Mutating an antibody Fv against a Corynebacterium YlxR domain-containing protein

The target is a YlxR domain-containing protein from Corynebacterium, possibly just one domain of it: MSERLRLRTCIATRRRLPDTDLLRVVIDRDDPHGRRLVADPQRRLPGRGAWISPTLSALELAERKRAFKRALRTSAPVDTGQVRQYLEAQSGQVTKAEDTALDSYKPELQRKTEH

Starting Fv, with VH and VL each numbered sequentially: VH: QVQLQQSGAELMKPGASVKISCKATGYTLTDDDMEWVKQRPGHGLEWIGELNPETGGSHYNEKFKGKATFTADKSSNTAYMQLSSLTSEDSAVYYCAREYDEEGDPFDYWGQGTSVTVSS VL: DIKMTQSPSSMYASLGERVTITCKASQDIWEMLNWFQQKPGKSPKTLIYRADKLADGVPSRFSGSGSGQDYSLTISSLEYEDMGIYYCLQYLFYPLTFGSGTKLEIK

Predicted complex (target, then binder):
Amino acid sequence: MSERLRLRTCIATRRRLPDTDLLRVVIDRDDPHGRRLVADPQRRLPGRGAWISPTLSALELAERKRAFKRALRTSAPVDTGQVRQYLEAQSGQVTKAEDTALDSYKPELQRKTEH
Amino acid sequence: QVQLQQSGAELMKPGASVKISCKATGYTLTDDDMEWVKQRPGHGLEWIGELNPETGGSHYNEKFKGKATFTADKSSNTAYMQLSSLTSEDSAVYYCAREYDEEGDPFDYWGQGTSVTVSS
Amino acid sequence: DIKMTQSPSSMYASLGERVTITCKASQDIWEMLNWFQQKPGKSPKTLIYRADKLADGVPSRFSGSGSGQDYSLTISSLEYEDMGIYYCLQYLFYPLTFGSGTKLEIK
């Protein structure tokens, strides 16, 4: 088990973490515009993946950064609505360490533009 | 070779709207995002926003929401920016510029600029 | 918004001199920084992307360096054609923000 630990870089923080501590996000293949992101917690979906700490704070930070556009090589802007819904449903599973890391960065506003 | 050809200078009255074109040659417009920039003397360079020409999706600088609107015409390989409700503060040179490479690095090619002058 | 503090605002230098221009970002921008040159009446031209990568067709006397919040553009040996205004840009955070510019004049 530990011998097969893979590290990935969180696109929101640039921290390297075990992939078991991160959420994989991919472009939804069924979106004809190539913009919709979907959460891939079981790591089964095809395509280029981005890795993010599984918290709303990390999602909001990635949105303030141009992180998804760079990581997924997609034409921005992206639609994070499904990923946000997934994280809201999982909010009780947020790790304390990741929340602590994000406390030093306090964005004044993290809001997705209307589209 | 890549070139971005912008429309010519515009002399406009306050309250009017203007539409600036940016015609791409040497690549397919929908392959890369388009960035828009404002330059006024004494105010440097300001990023207005970016356009995804494939989908029409846009990300605007908050300062320009409601002022600028981006569109694209795939058939003419041309991107557009419309500026509405013009005031003297909108007098500037406006640039389009391409985002390029697989890493999403902006501004590899710039248009020549479009001067907009707003006077009564 | 990320503030880009560019220094100096203007300078004079002699032909053949080594010139350094700096930008400081208000936060770590992960080397997502471009340098541009603008000559009078012309559009900006990209010199350096991602802090240290030379754009195609740019003379090798130009180089970029830096990480985190602190970045530099260096011209190893100044030539007449290098006169103009130089800008930095960060593109990690929305909105994209430019430095205020450095006017480079030759004595």

The structures and binding effects described here are computed predictions, not experimental measurements.

Trial 1. VH E102R with VL W30Y is expected to hurt badly compared with the starting design, our first reference. VH E102 holds target R73 through a salt bridge and a backbone hydrogen bond, while VL W30 lies against target A12, T13, R14 and K65. The variant cannot be placed reliably. Charge repulsion and a smaller ring are both plausible causes, but this pair does not separate them.

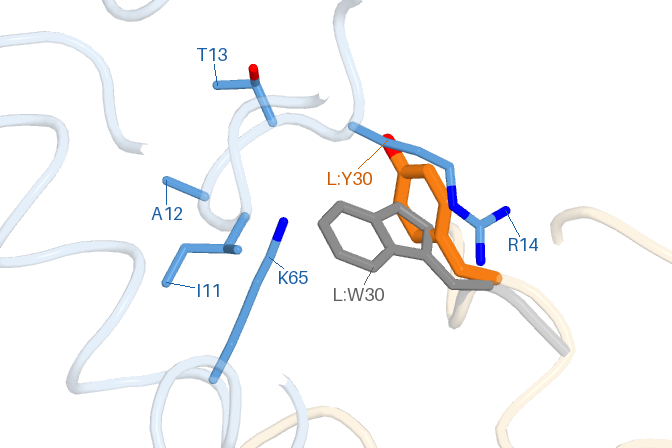
VL W30Y beside target I11 to R14 and K65, with the old side chain gray, the new one orange and target residues blue. Dashes in these pictures mark polar contacts in a single prediction; only those that persist from model to model count as bonds in the text.

Trial 2. Combining VH E35D and VL Y94A is expected to hurt severely. Both original residues meet target R66, the glutamate through a salt bridge and the tyrosine through packing, and VL Y94 also shares a backbone hydrogen bond with target R64. No dependable binding mode emerges, perhaps because shortening both side chains leaves R66 poorly held.

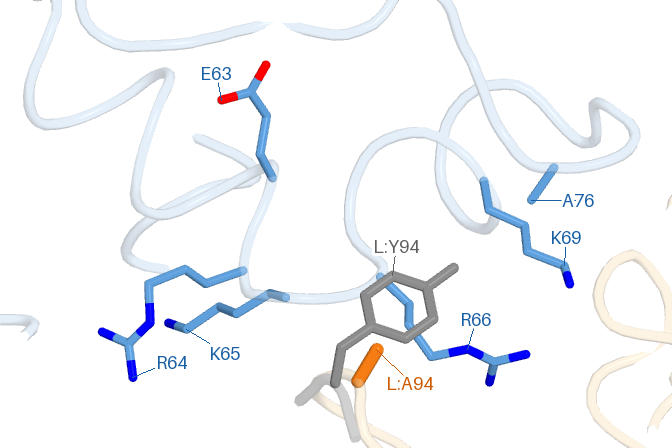
VL Y94A near target R64, K65 and R66.

Trial 3. VH D33P plus VL Y91D is expected to hurt a great deal. In the reference, VH D33 pairs with target K69 and hydrogen-bonds to the target A76 backbone, while the VL Y91 backbone bonds to target R66. Proline cannot replace the acid's interactions, though without a trustworthy model of the complex, neither mutation can be singled out.

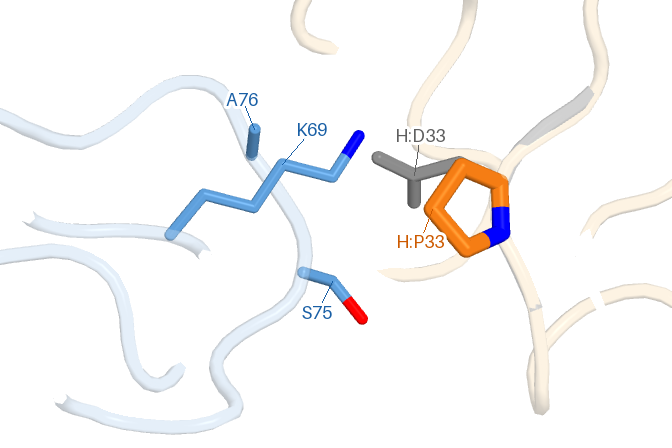
VH D33P with target K69, S75 and A76.

Trial 4. The neighboring mutations VL F93R and Y94D are expected to hurt heavily. The original rings rest against target K65 and R66, respectively, and the variant's placement is uncertain. Lysine and arginine have long hydrocarbon stems, so aromatic packing may serve this patch better than extra charges.

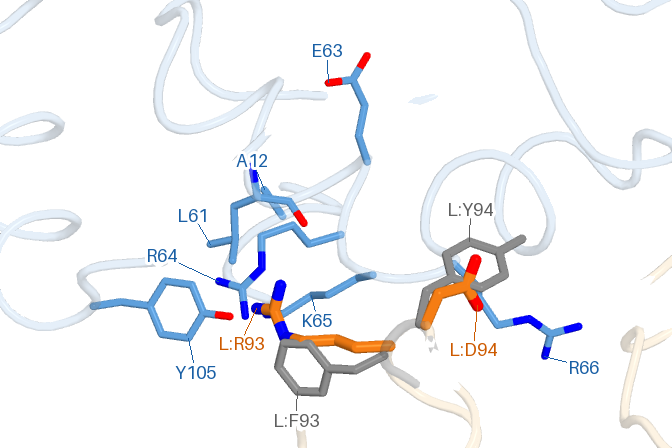
VL F93R and Y94D around target R64, K65 and R66.

Trial 5. On its own, VL Y91K is expected to hurt. The backbone hydrogen bond to target R66 survives, but elsewhere VH E102 loses its salt bridge to target R73. An added positive charge probably suits this basic surface poorly, although the contacts do not show how it disturbs that bridge.

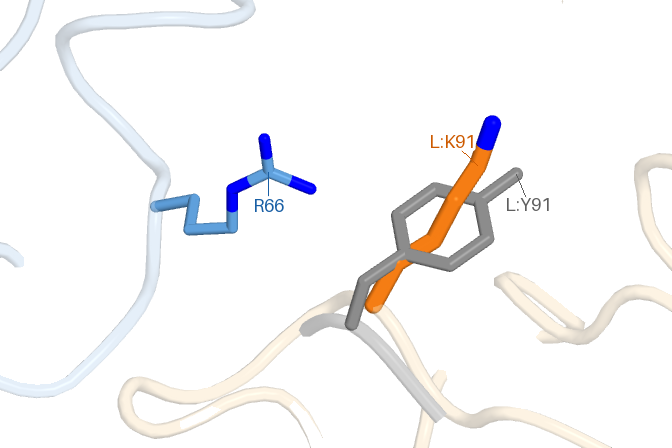
VL Y91K next to target R66.

Trial 6. Together, VH E50W and N52R are expected to hurt greatly. VH E50 forms salt bridges with target R66 and K69, and VH N52 touches target S75 and hydrogen-bonds to the A76 backbone. The new contacts cannot be read with confidence. Added bulk and a more positive charge could each be responsible.

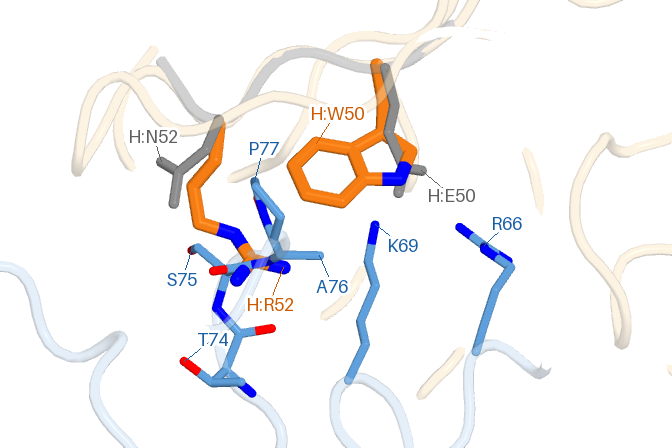
VH E50W and N52R facing target R66, K69 and T74 to P77.

Trial 7. VH D33H alone is expected to hurt sharply. It removes the carboxylate that links target K69 and the A76 backbone, and no convincing complex results. This isolates the position: a larger, mostly neutral histidine apparently cannot stand in for the small acid.

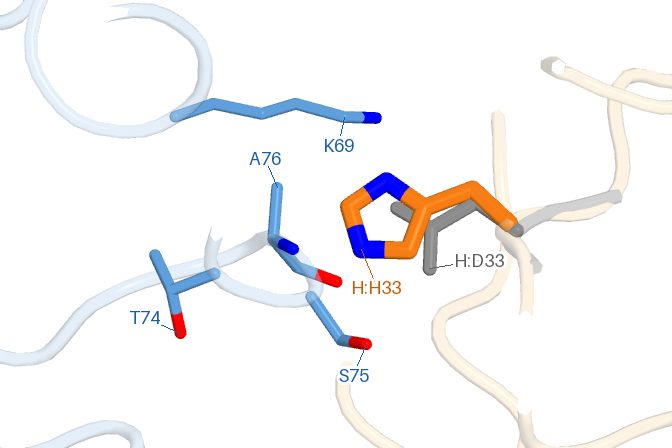
VH D33H beside target K69, T74, S75 and A76.

Trial 8. VL W30D is expected to hurt. Tryptophan's broad packing over target A12, T13, R14 and K65, plus its backbone hydrogen bond to R14, gives way to a salt bridge with R14. The Fv shifts, and VL E31 loses its own bridge to that arginine. The aspartate seems merely to take over an existing charge pair while giving up the packing.

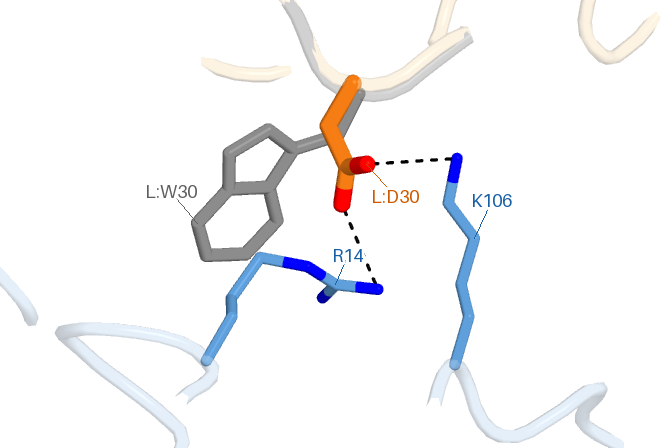
VL W30D with target R14 and K106.

Trial 9. The double mutation VH D33L and E35L is expected to hurt severely. The two acids pair with target K69 and R66, respectively, and the leucine variant has no reliable docking arrangement. Hydrophobic side chains would likely leave those positive charges less well compensated.

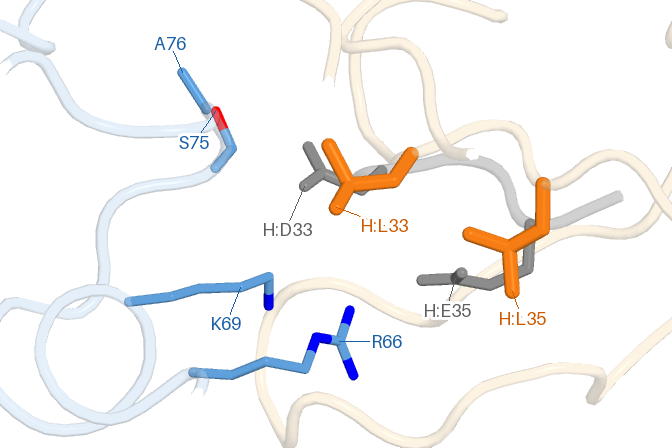
VH D33L and E35L near target R66, K69, S75 and A76.

Trial 10. Pairing VH E103L with VL F93E is expected to hurt badly. One mutation removes an acid that bridges to target R73, and the other removes the ring lying against target K65. The modelled complex is too uncertain to show replacement contacts, and either loss could dominate.

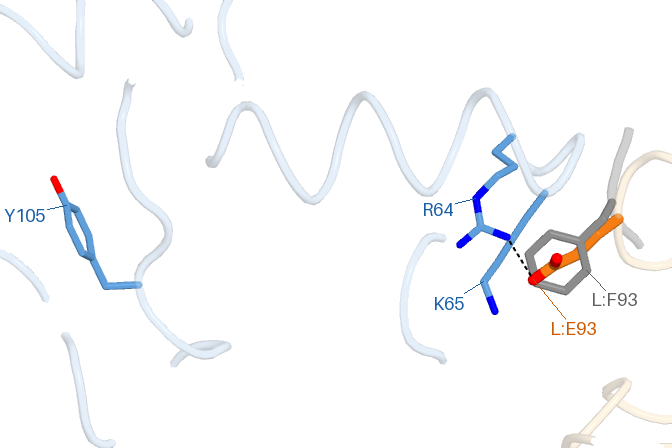
VL F93E alongside target R64, K65 and Y105.

Trial 11. VL W30Q is expected to hurt by a wide margin. Glutamine can hydrogen-bond, but it lacks the broad, flat face that tryptophan presents to target A12 through R14 and K65. That may be why the variant finds no well-defined position on the target.

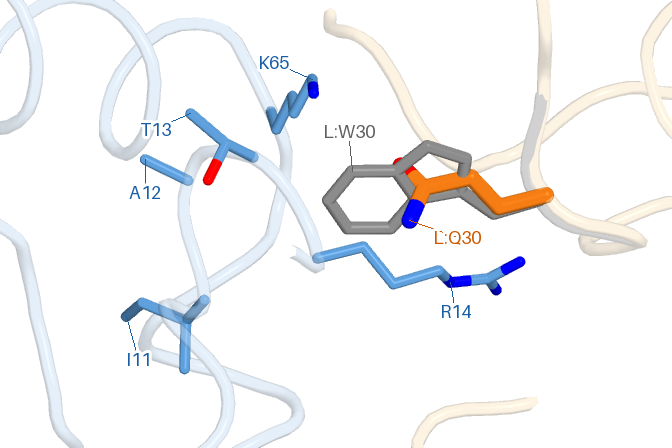
VL W30Q by target I11 to R14 and K65.

Trial 12. At the same position, VL W30I is expected to hurt greatly. No credible complex shows isoleucine taking over the packing around target A12 through R14. Hydrophobicity alone appears insufficient, which points to the size and shape of the indole ring.

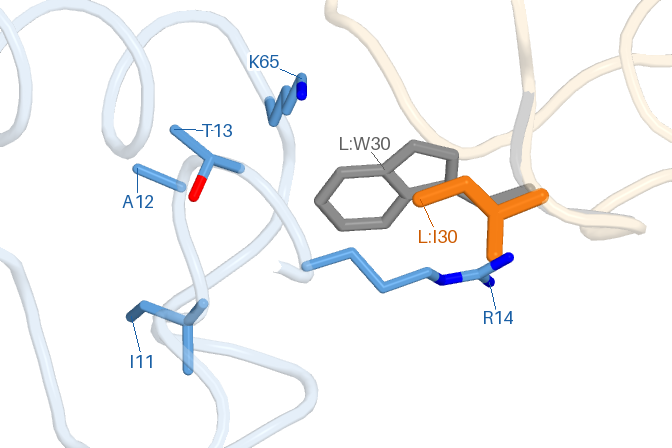
VL W30I shown with target I11 to R14 and K65.

Trial 13. VH N52Y is expected to help, and it replaces the starting design as the reference. Where asparagine touches target S75 and bonds to the A76 backbone, tyrosine lies across K69, S75, A76 and P77. VH T55 also gains a hydrogen bond to the target S75 backbone and packing against A76. The wider contact seems to outweigh the losses, which include the VH D33 bond to target A76 and the VH E50 salt bridge to target K69.

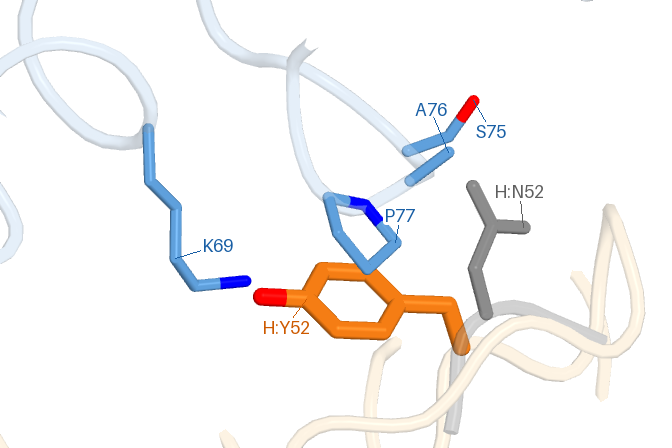
VH N52Y with target K69, S75, A76 and P77.

Trial 14. Added to that reference, VH E50D and D101S are expected to help, and both carry forward. The VH E50 salt bridge to target R66 gives way to only glancing contact with R66 and K69. VH S101 just grazes target R73, where the aspartate has no consistent target partner. These direct contacts do not explain the gain. Elsewhere, VH Y52 gains a hydrogen bond to target K69 and VH H59 settles against target P77, so the benefit may be indirect, and it cannot be assigned to either mutation alone.

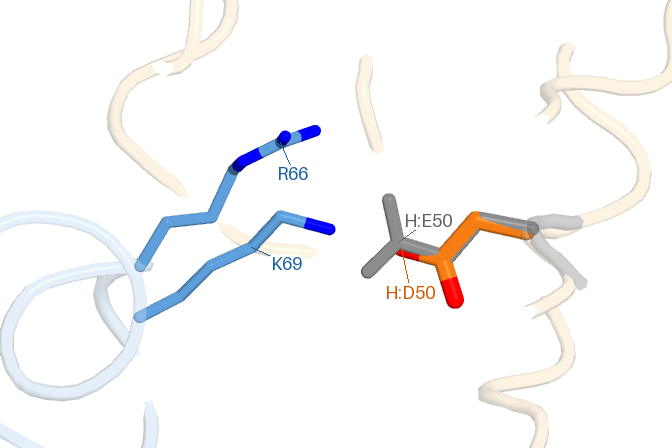
VH E50D near target R66 and K69.

Trial 15. Against the updated reference, VL L96Q is expected to hurt severely. The leucine makes only marginal contact with target R66, yet the glutamine variant cannot be confidently positioned. So light a contact does not account for the effect. Leucine may instead support the VH-VL junction around that arginine, where a polar amide could fit poorly.

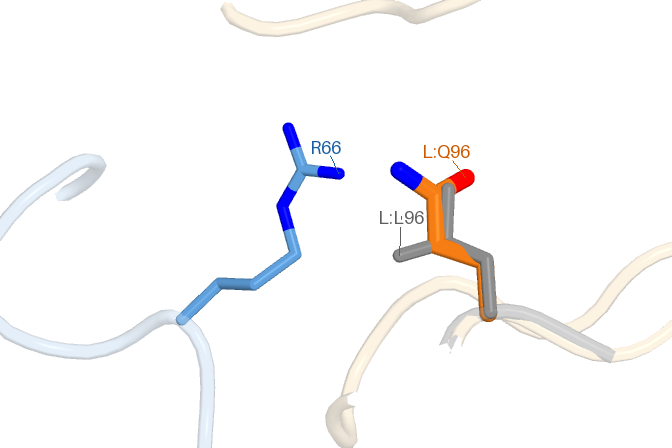
VL L96Q beside target R66.

The best design overall comes from trial 14 and carries VH E50D, N52Y and D101S, with VL unchanged. It is predicted to be far better than the start, with moderate confidence in the modelled interface.

Final sequence: VH: QVQLQQSGAELMKPGASVKISCKATGYTLTDDDMEWVKQRPGHGLEWIGDLYPETGGSHYNEKFKGKATFTADKSSNTAYMQLSSLTSEDSAVYYCAREYSEEGDPFDYWGQGTSVTVSS VL: DIKMTQSPSSMYASLGERVTITCKASQDIWEMLNWFQQKPGKSPKTLIYRADKLADGVPSRFSGSGSGQDYSLTISSLEYEDMGIYYCLQYLFYPLTFGSGTKLEIK

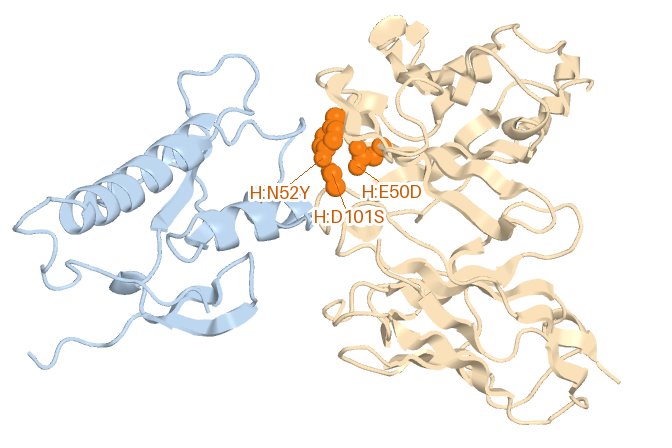
The whole final complex, with the target pale blue, the Fv pale orange and the side chains that differ from the start as orange spheres.

For this target, the predictions favor acids facing its basic residues, surrounded by aromatic packing. VH D33, E35 and E99 supply the salt bridges to target R66 and K69, and VL E31 pairs with target R14. Of these, only VH D33 is tested alone. More acid is not automatically better, since shortening VH E50 while neutralizing VH D101 is favored.

For packing, the predictions prefer tyrosine at VH 52, against target K69 and S75 to P77, and tryptophan at VL 30, over target A12 to R14. They also support keeping VL L92, F93 and Y94, which engage target R64 to R66 through packing and backbone hydrogen bonds, although the evidence there comes from contacts and paired mutations. The changes to avoid are stripping the acid from VH 33, trading these aromatic rings for smaller or charged side chains, placing lysine at VL 91, and putting glutamine in place of VL L96.